# Designing a helical minibinder against a Moschus galectin

The starting design was a 65-residue minibinder whose two helices lay against a largely β-stranded surface of a galectin from Moschus. Every structure and binding effect described here came from computation, not experiment.

Target: MDSLPNPYQQSVSLTVGYMVKIKANIQCPCGKNPEFVVDFCTGIEKGCNIAFHFRVYTNNVVVMNSFQEGGWQEEKKVFSVPFMPGQPFELRFLVLENEYQVFVDNKPTYLFAHRLPSQSVKMLEVRGDIVLTSVDTL

Starting binder: MSEEEEEERALQEEVLELVDLLDEAMELRRTGGNDPATIAKMRRLHARIERRLAAIERMKARRRQ

Predicted starting complex, target first:
């Protein structure tokens, strides 16, 4: 039993030094560029705040944002997208005092400054055009 | 190479070292037992992780000044 549910949800409690490690493969559906999302949410209910929304549009862009008070905030777009369809990847989110550091395959790749307190995050969600093989937290 | 670029490289190296320690701790938790030697090893890893984290935060604080 080597794959996880998709969407995948897990309770989390973020502290400085907390790390999430995700192992997955990009699915490559015919005629479409795969997309996937990692959300750090403040609750489990629909419409809850999202402290860090990390969305990958493969072969295009990574969009990072927060969802607060019923609305998306200012997008941070990064056009370096080292996710190759059909290839396995490791994605890490490390919680630092003032920001999240994101690693793709052991390379520090993205930064996202805290907009909501990291301590307000209660749930991790991972979804999209991927096959999840593991999610580890420490 | 400028001083700023060397400081950024040093910070990134510290962050990568922290990630290596976190990976090691994750693996030990997954594969290790509950014997005293394993518990002691995990305690030592956590101590190393905390020291690296503190160093990283100090480096980041100096760069903001």
């Amino acid at each position: 039993m080597d794959s996880l549910p998709n969407p995948y949800q897990q309770s989390v409690s973020l502290t400085v030094g907390y790390m999430v490690k995700i192992k997955a493969n990009i699915q490559c559906p015919c005629g479409k560029n795969p997309e996937f999302v990692v959300d750090f949410c403040t609750g489990i209910e629909k419409g809850c705040n999202i402290a860090f929304h990390f969305r990958v549009y493969t072969n295009n862009v990574v969009v990072m944002n927060s969802f607060q008070e019923g609305g998306w905030q200012e997008e941070k777009k990064v056009f370096s997208v080292p996710f190759m369809p059909g290839q396995p990847f490791e994605l890490r989110f490390l919680v630092l005092e003032n920001e999240y550091q994101v690693f793709v395959d052991n390379k520090p790749t993205y930064l996202f400054a805290h907009r909501l307190p990291s301590q307000s995050v209660k749930m991790l969600e991972v979804r999209g055009d991927i096959v999840l093989t593991s999610v580890d937290t420490l | 190479m400028s001083e700023e670029e060397e400081e950024e490289r040093a910070l990134q190296e510290e962050v990568l070292e922290l990630v290596d320690l976190l990976d090691e701790a994750m693996e030990l938790r997954r594969t290790g037992g509950n014997d005293p030697a394993t518990i002691a090893k995990m305690r030592r890893l956590h101590a190393r992780i905390e020291r690296r984290l503190a160093a990283i935060e100090r480096m980041k604080a100096r760069r903001r000044q």

On helix 1, Val15, Leu16, Leu18, Val19, Leu22 and Met26 covered a nonpolar patch that included the target's Met19, Leu94, Phe103 and Leu138. Binder Asp23 formed salt bridges with target Lys21 and Arg92, and binder Arg30 with target Asp136. Helix 2 set Leu53 against target Val16 and Gly17, Glu57 against target Glu97, and Lys60 against target Glu99.

All replacements were in the binder, and each trial was compared with the baseline, the best design up to that point.

## Trial 1

Glu57→Gln + Lys60→Leu was inferior to the starting design by the score. Gln57 removed a like-charge pairing with target Glu97 but lost the hydrogen bond to its backbone. Leu60 could not keep the salt bridge to target Glu99. These losses may have outweighed the reduced repulsion.

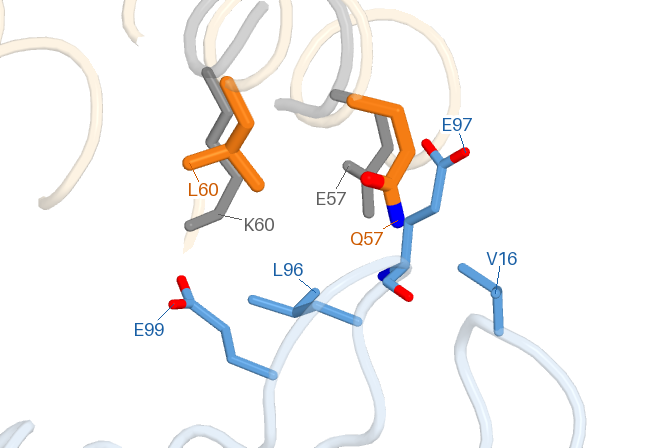
Glu57→Gln + Lys60→Leu near target Glu97 and Glu99, with old side chains gray, new ones orange and target residues blue. The close-ups each come from a single predicted structure, whose polar contacts are dashed; some don't hold up in repeat predictions, and the text doesn't count them.

## Trial 2

Leu18→Pro + Arg29→Ala was far inferior, with no reliable binding pose. Leu18 had rested on target Leu94, and Arg29 had hydrogen-bonded to the backbone of target Thr137. Alanine cannot supply that side-chain bond, and proline probably distorted helix 1.

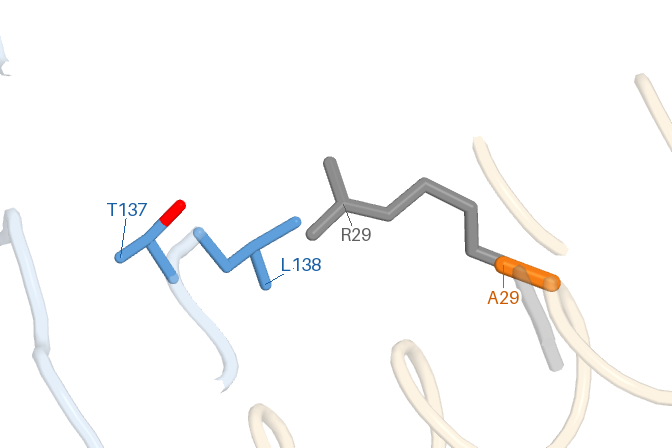
Arg29→Ala, overlaid on the earlier pose, near target Thr137 and Leu138.

## Trial 3

Ala25→Leu + Glu57→Lys was superior by the score and became the baseline. Ala25 had only grazed target Leu138, whereas the longer leucine packed against it. Lys57 gave up the backbone hydrogen bond to target Glu97 but turned repulsion into a salt bridge. Either replacement could have helped.

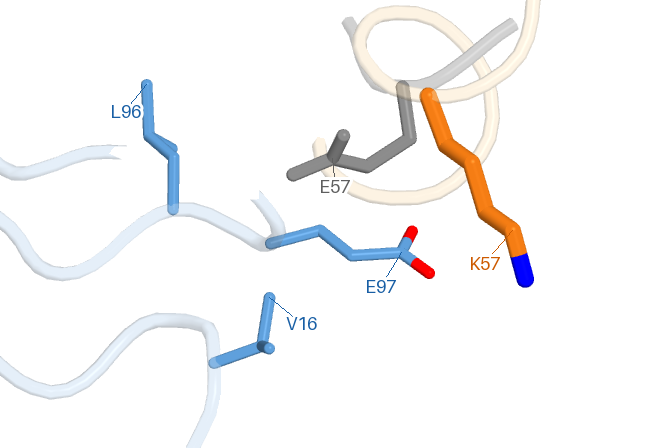
Glu57→Lys beside target Val16, Leu96 and Glu97.

## Trial 4

With Val19→Asp + Leu25→Met, the design was far inferior and its placement uncertain. Val19 had sat against target Met19, Arg92 and Phe103. Burying a carboxylate in that mostly nonpolar spot was probably costlier than offering methionine to target Leu138.

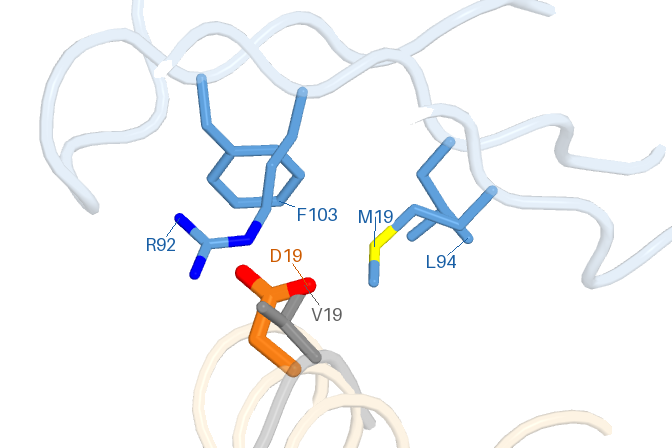
Val19→Asp, overlaid on the earlier pose, among target Met19, Arg92 and Phe103.

## Trial 5

Arg30→Glu + Lys57→Asp scored as far inferior. Salt bridges to target Asp136 and Glu97 both became acid-to-acid pairings. Binder Arg29 regained its hydrogen bond to target Thr137, apparently too little to offset the repulsion.

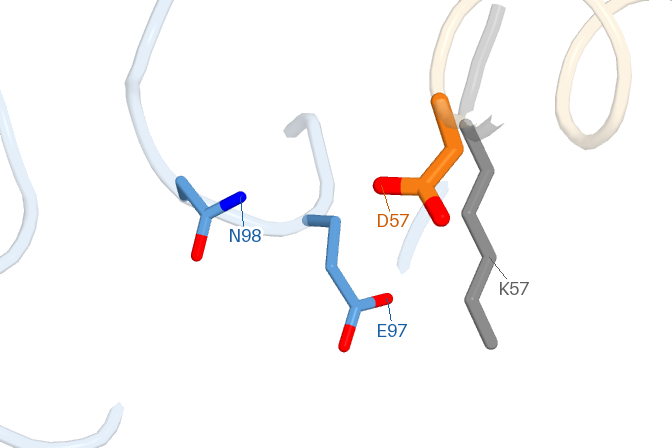
Lys57→Asp near target Glu97 and Asn98.

## Trial 6

The variant Leu18→Tyr + Pro36→Gly was far inferior and had no dependable pose. Leu18 had contacted target Leu94, while Pro36 had no steady target contact. Glycine might have loosened the start of helix 2, or tyrosine might have fitted poorly; this trial could not distinguish the two.

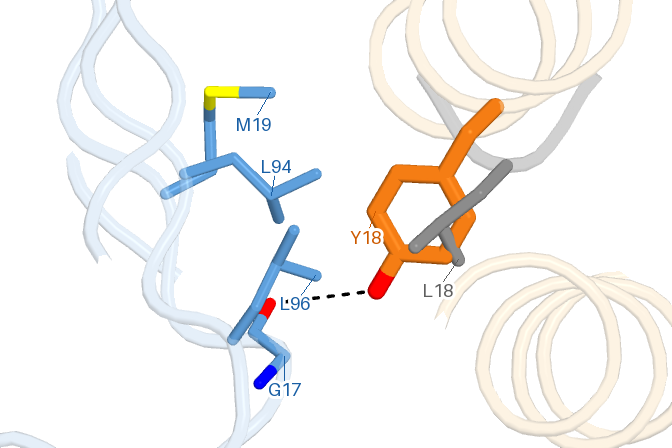
Leu18→Tyr near target Gly17, Met19 and Leu94.

## Trial 7

For Leu22→Val + Lys60→Gly, the result was far inferior by the score. Val22 still reached target Met19 and Leu138, but Gly60 lost the bridge to target Glu99, and binder Lys57 lost its bridge to target Glu97. Valine and especially glycine also tend to support helices less well than the residues they replaced.

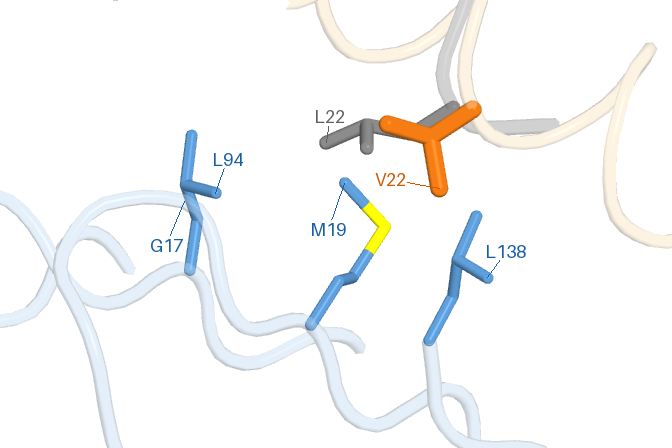
Leu22→Val near target Met19 and Leu138.

## Trial 8

Leu16→Asn + Leu18→Tyr proved superior and was carried forward. Tyr18 kept the contact with target Leu94, added packing on target Gly17 and hydrogen-bonded to that glycine's backbone. Asn16, like the leucine in the baseline, only brushed target Phe103 and Pro108.

Elsewhere, binder Gln12 gained a hydrogen bond to target Gln101, Lys57 moved from target Glu97 to Val16, and Val15 stopped packing on target Phe103. Tyrosine was evidently acceptable here, which cast suspicion on Gly36 in trial 6, although Asn16 may also have mattered.

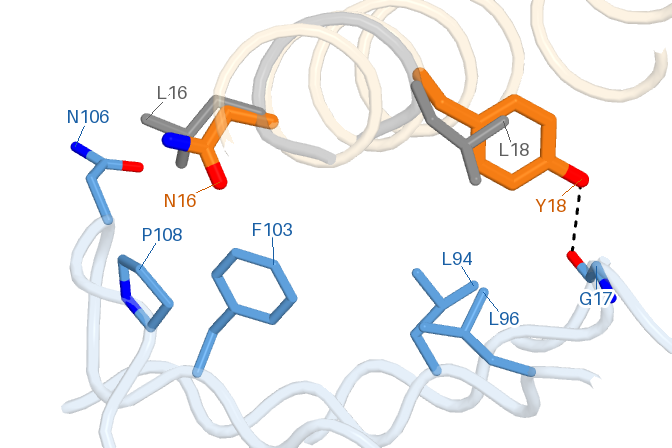
Leu16→Asn + Leu18→Tyr near target Gly17, Leu94, Phe103 and Pro108.

## Trial 9

Tyr18→Lys + Lys57→Asp was far inferior, and the binder could not be placed with confidence. Lys18 removed the ring that had covered target Gly17 and Leu94. Asp57 replaced a long side chain resting on target Val16 with a short acid, probably unwelcome near target Glu97.

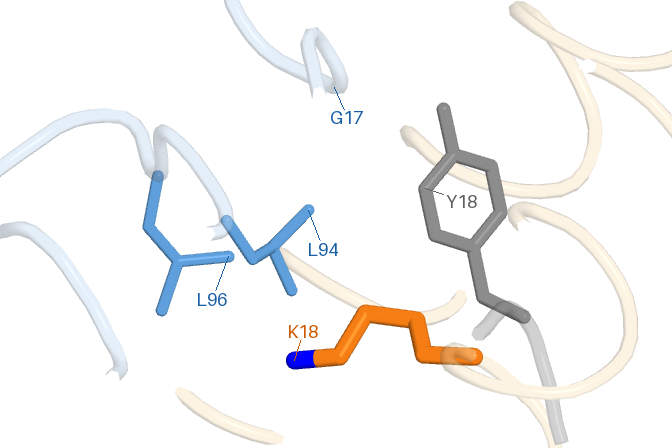
Tyr18→Lys near target Gly17, Leu94 and Leu96.

## Trial 10

By the score, Val15→Thr + Asp23→Gly was far inferior, and no convincing pose emerged. Val15 had made only glancing contacts, but Asp23 had bridged target Lys21 and Arg92. Exchanging those bridges for a helix-weakening glycine seemed the likelier cause.

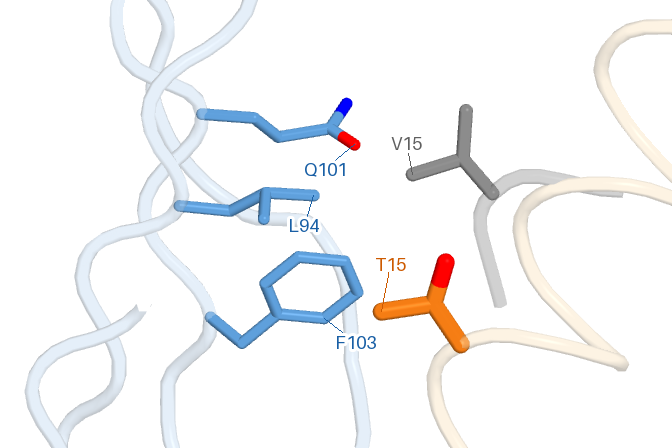
Val15→Thr, overlaid on the earlier pose, near target Leu94, Gln101 and Phe103.

## Trial 11

Leu22→Ile + Lys60→Met came out inferior. Ile22 preserved the packing on target Met19 and Leu138. Met60 lay against target Leu96, as lysine had, and also against Glu97, but had no charge to pair with target Glu99. That lost bridge was the clearest difference.

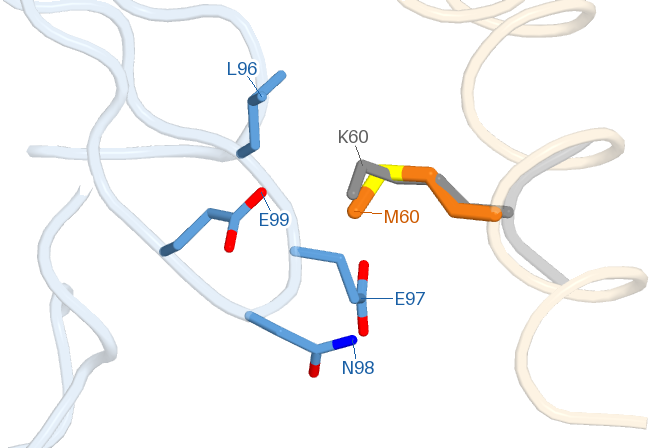
Lys60→Met near target Leu96, Glu97 and Glu99.

## Trial 12

Lys57→Gln + Lys60→Ala gave a far inferior design whose pose shifted. Gln57 left target Val16, packed on target Leu96 and Glu97, and hydrogen-bonded to the latter's backbone, while Ala60 lost the bridge to target Glu99. On helix 1, Gln12 lost target Gln101 and Val19 lost target Phe103, suggesting that the lysines had helped position the whole binder.

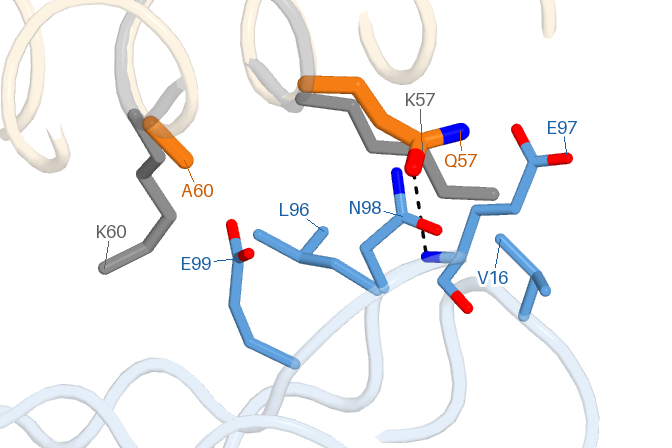
Lys57→Gln + Lys60→Ala near target Val16, Glu97 and Glu99, with the old binder overlaid on the new pose.

## Trial 13

The score rated Arg30→Glu + Leu53→Phe far inferior, and the pose was unreliable. Glu30 again removed the positive partner of target Asp136. Phe53 may also have been too bulky where leucine had fitted against target Val16 and Gly17.

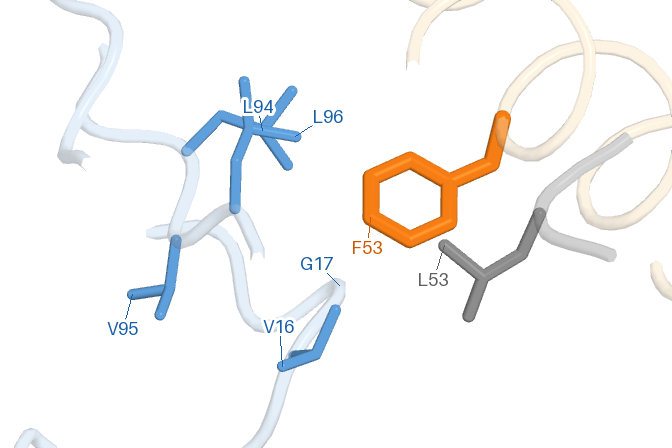
Leu53→Phe near target Val16, Gly17 and Leu96.

## Trial 14

Lys57→Asp + Lys60→Leu was far inferior, leaving the binding mode unresolved. The lysines had packed on target Val16 and Leu96, and Lys60 had bridged target Glu99. Removing both positive charges and adding a negative one probably suited this acidic edge poorly.

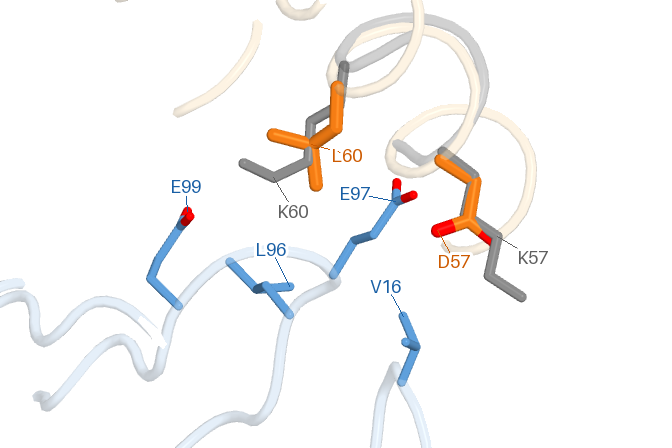
Lys57→Asp + Lys60→Leu, overlaid on the earlier pose, near target Glu97 and Glu99.

## Trial 15

Leu25→Phe + Leu53→Asn also ranked as far inferior, without a trustworthy pose. Phe25 may have crowded target Leu138, where leucine had packed, and the small, polar Asn53 was a poor chemical match for target Val16 and Gly17.

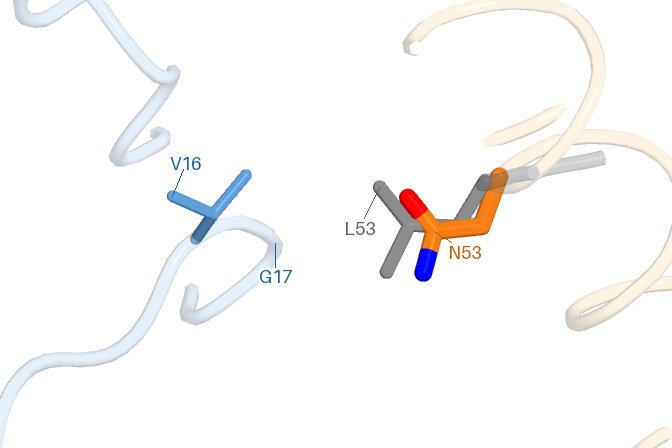
Leu53→Asn, overlaid on the earlier pose, beside target Val16 and Gly17.

## Trial 16

Gln12→His + Met26→Arg was far inferior by the score, with no well-defined complex. Gln12 had hydrogen-bonded to target Gln101. Met26 had nestled among target Met19, Lys21, Asp136, Thr137 and Leu138, where arginine would probably have buried a charge beside the lysine.

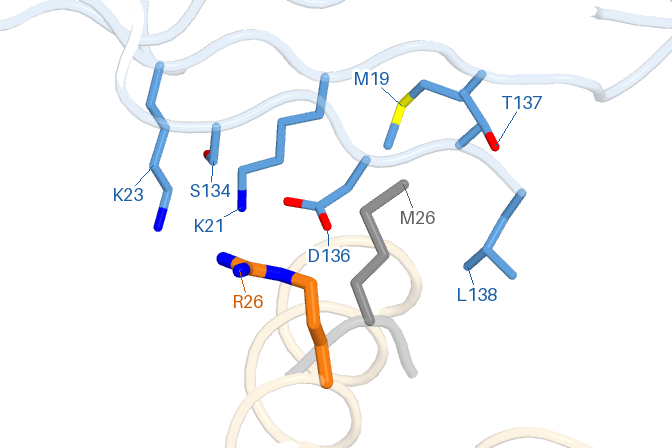
Met26→Arg, overlaid on the earlier pose, among target Met19, Lys21, Asp136 and Leu138.

## Trial 17

Thr31→Tyr + Arg48→Met was superior and became the baseline. Neither position touched the target steadily, before or after. Binder Glu27 gained a salt bridge to target Lys23, and binder Arg30 no longer sat close to that like charge. Any effect was presumably indirect, since the replaced residues' contacts did not explain it.

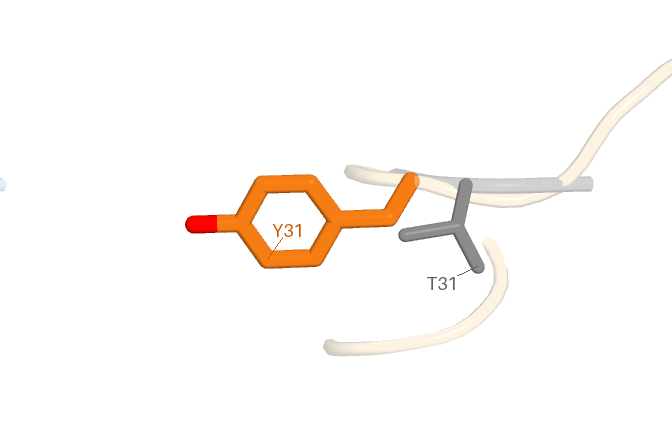
Thr31→Tyr, with no target residue close enough to be drawn.

## The final design

The design from trial 17 was the best overall, far superior to the start by the score and with a confidently predicted interface. It carried Leu16→Asn + Leu18→Tyr + Ala25→Leu + Thr31→Tyr + Arg48→Met + Glu57→Lys.

Final binder: MSEEEEEERALQEEVNEYVDLLDELMELRRYGGNDPATIAKMRRLHAMIERRLAAIKRMKARRRQ

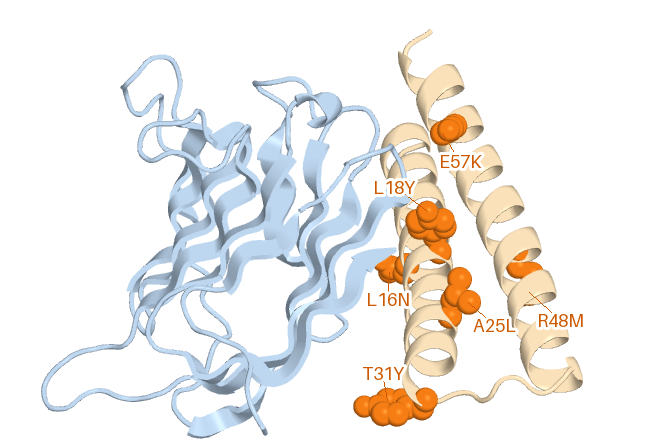
The final complex, with the target pale blue, the binder pale orange and side chains that differ from the start as orange spheres.

## What this target wants

Because replacements came in pairs, individual preferences remained inferences. The predictions favored a nonpolar center on the binder: Val19, Leu22, Leu25 and Met26 over target Met19, Phe103 and Leu138, and Leu53 against target Val16 and Gly17. Tyr18 offered both a ring for packing and a hydrogen bond to the backbone of target Gly17.

Around that center, they favored complementary charges. Binder Asp23 and Glu27 met target Lys21, Lys23 and Arg92, and binder Arg30 met target Asp136. Binder Lys57, Lys60 and Arg64 lay along the edge bearing target Glu97 and Glu99, with the last two forming the final salt bridges. Binder Gln12 and Arg29 added hydrogen bonds to target Gln101 and Thr137.

The predictions argued against acids at binder positions 30 and 57, an uncharged residue at 60, and charges at 18, 19 or 26. They also disfavored variants that put a polar residue at 53, phenylalanine at 25 or 53, or a new proline or glycine in either helix.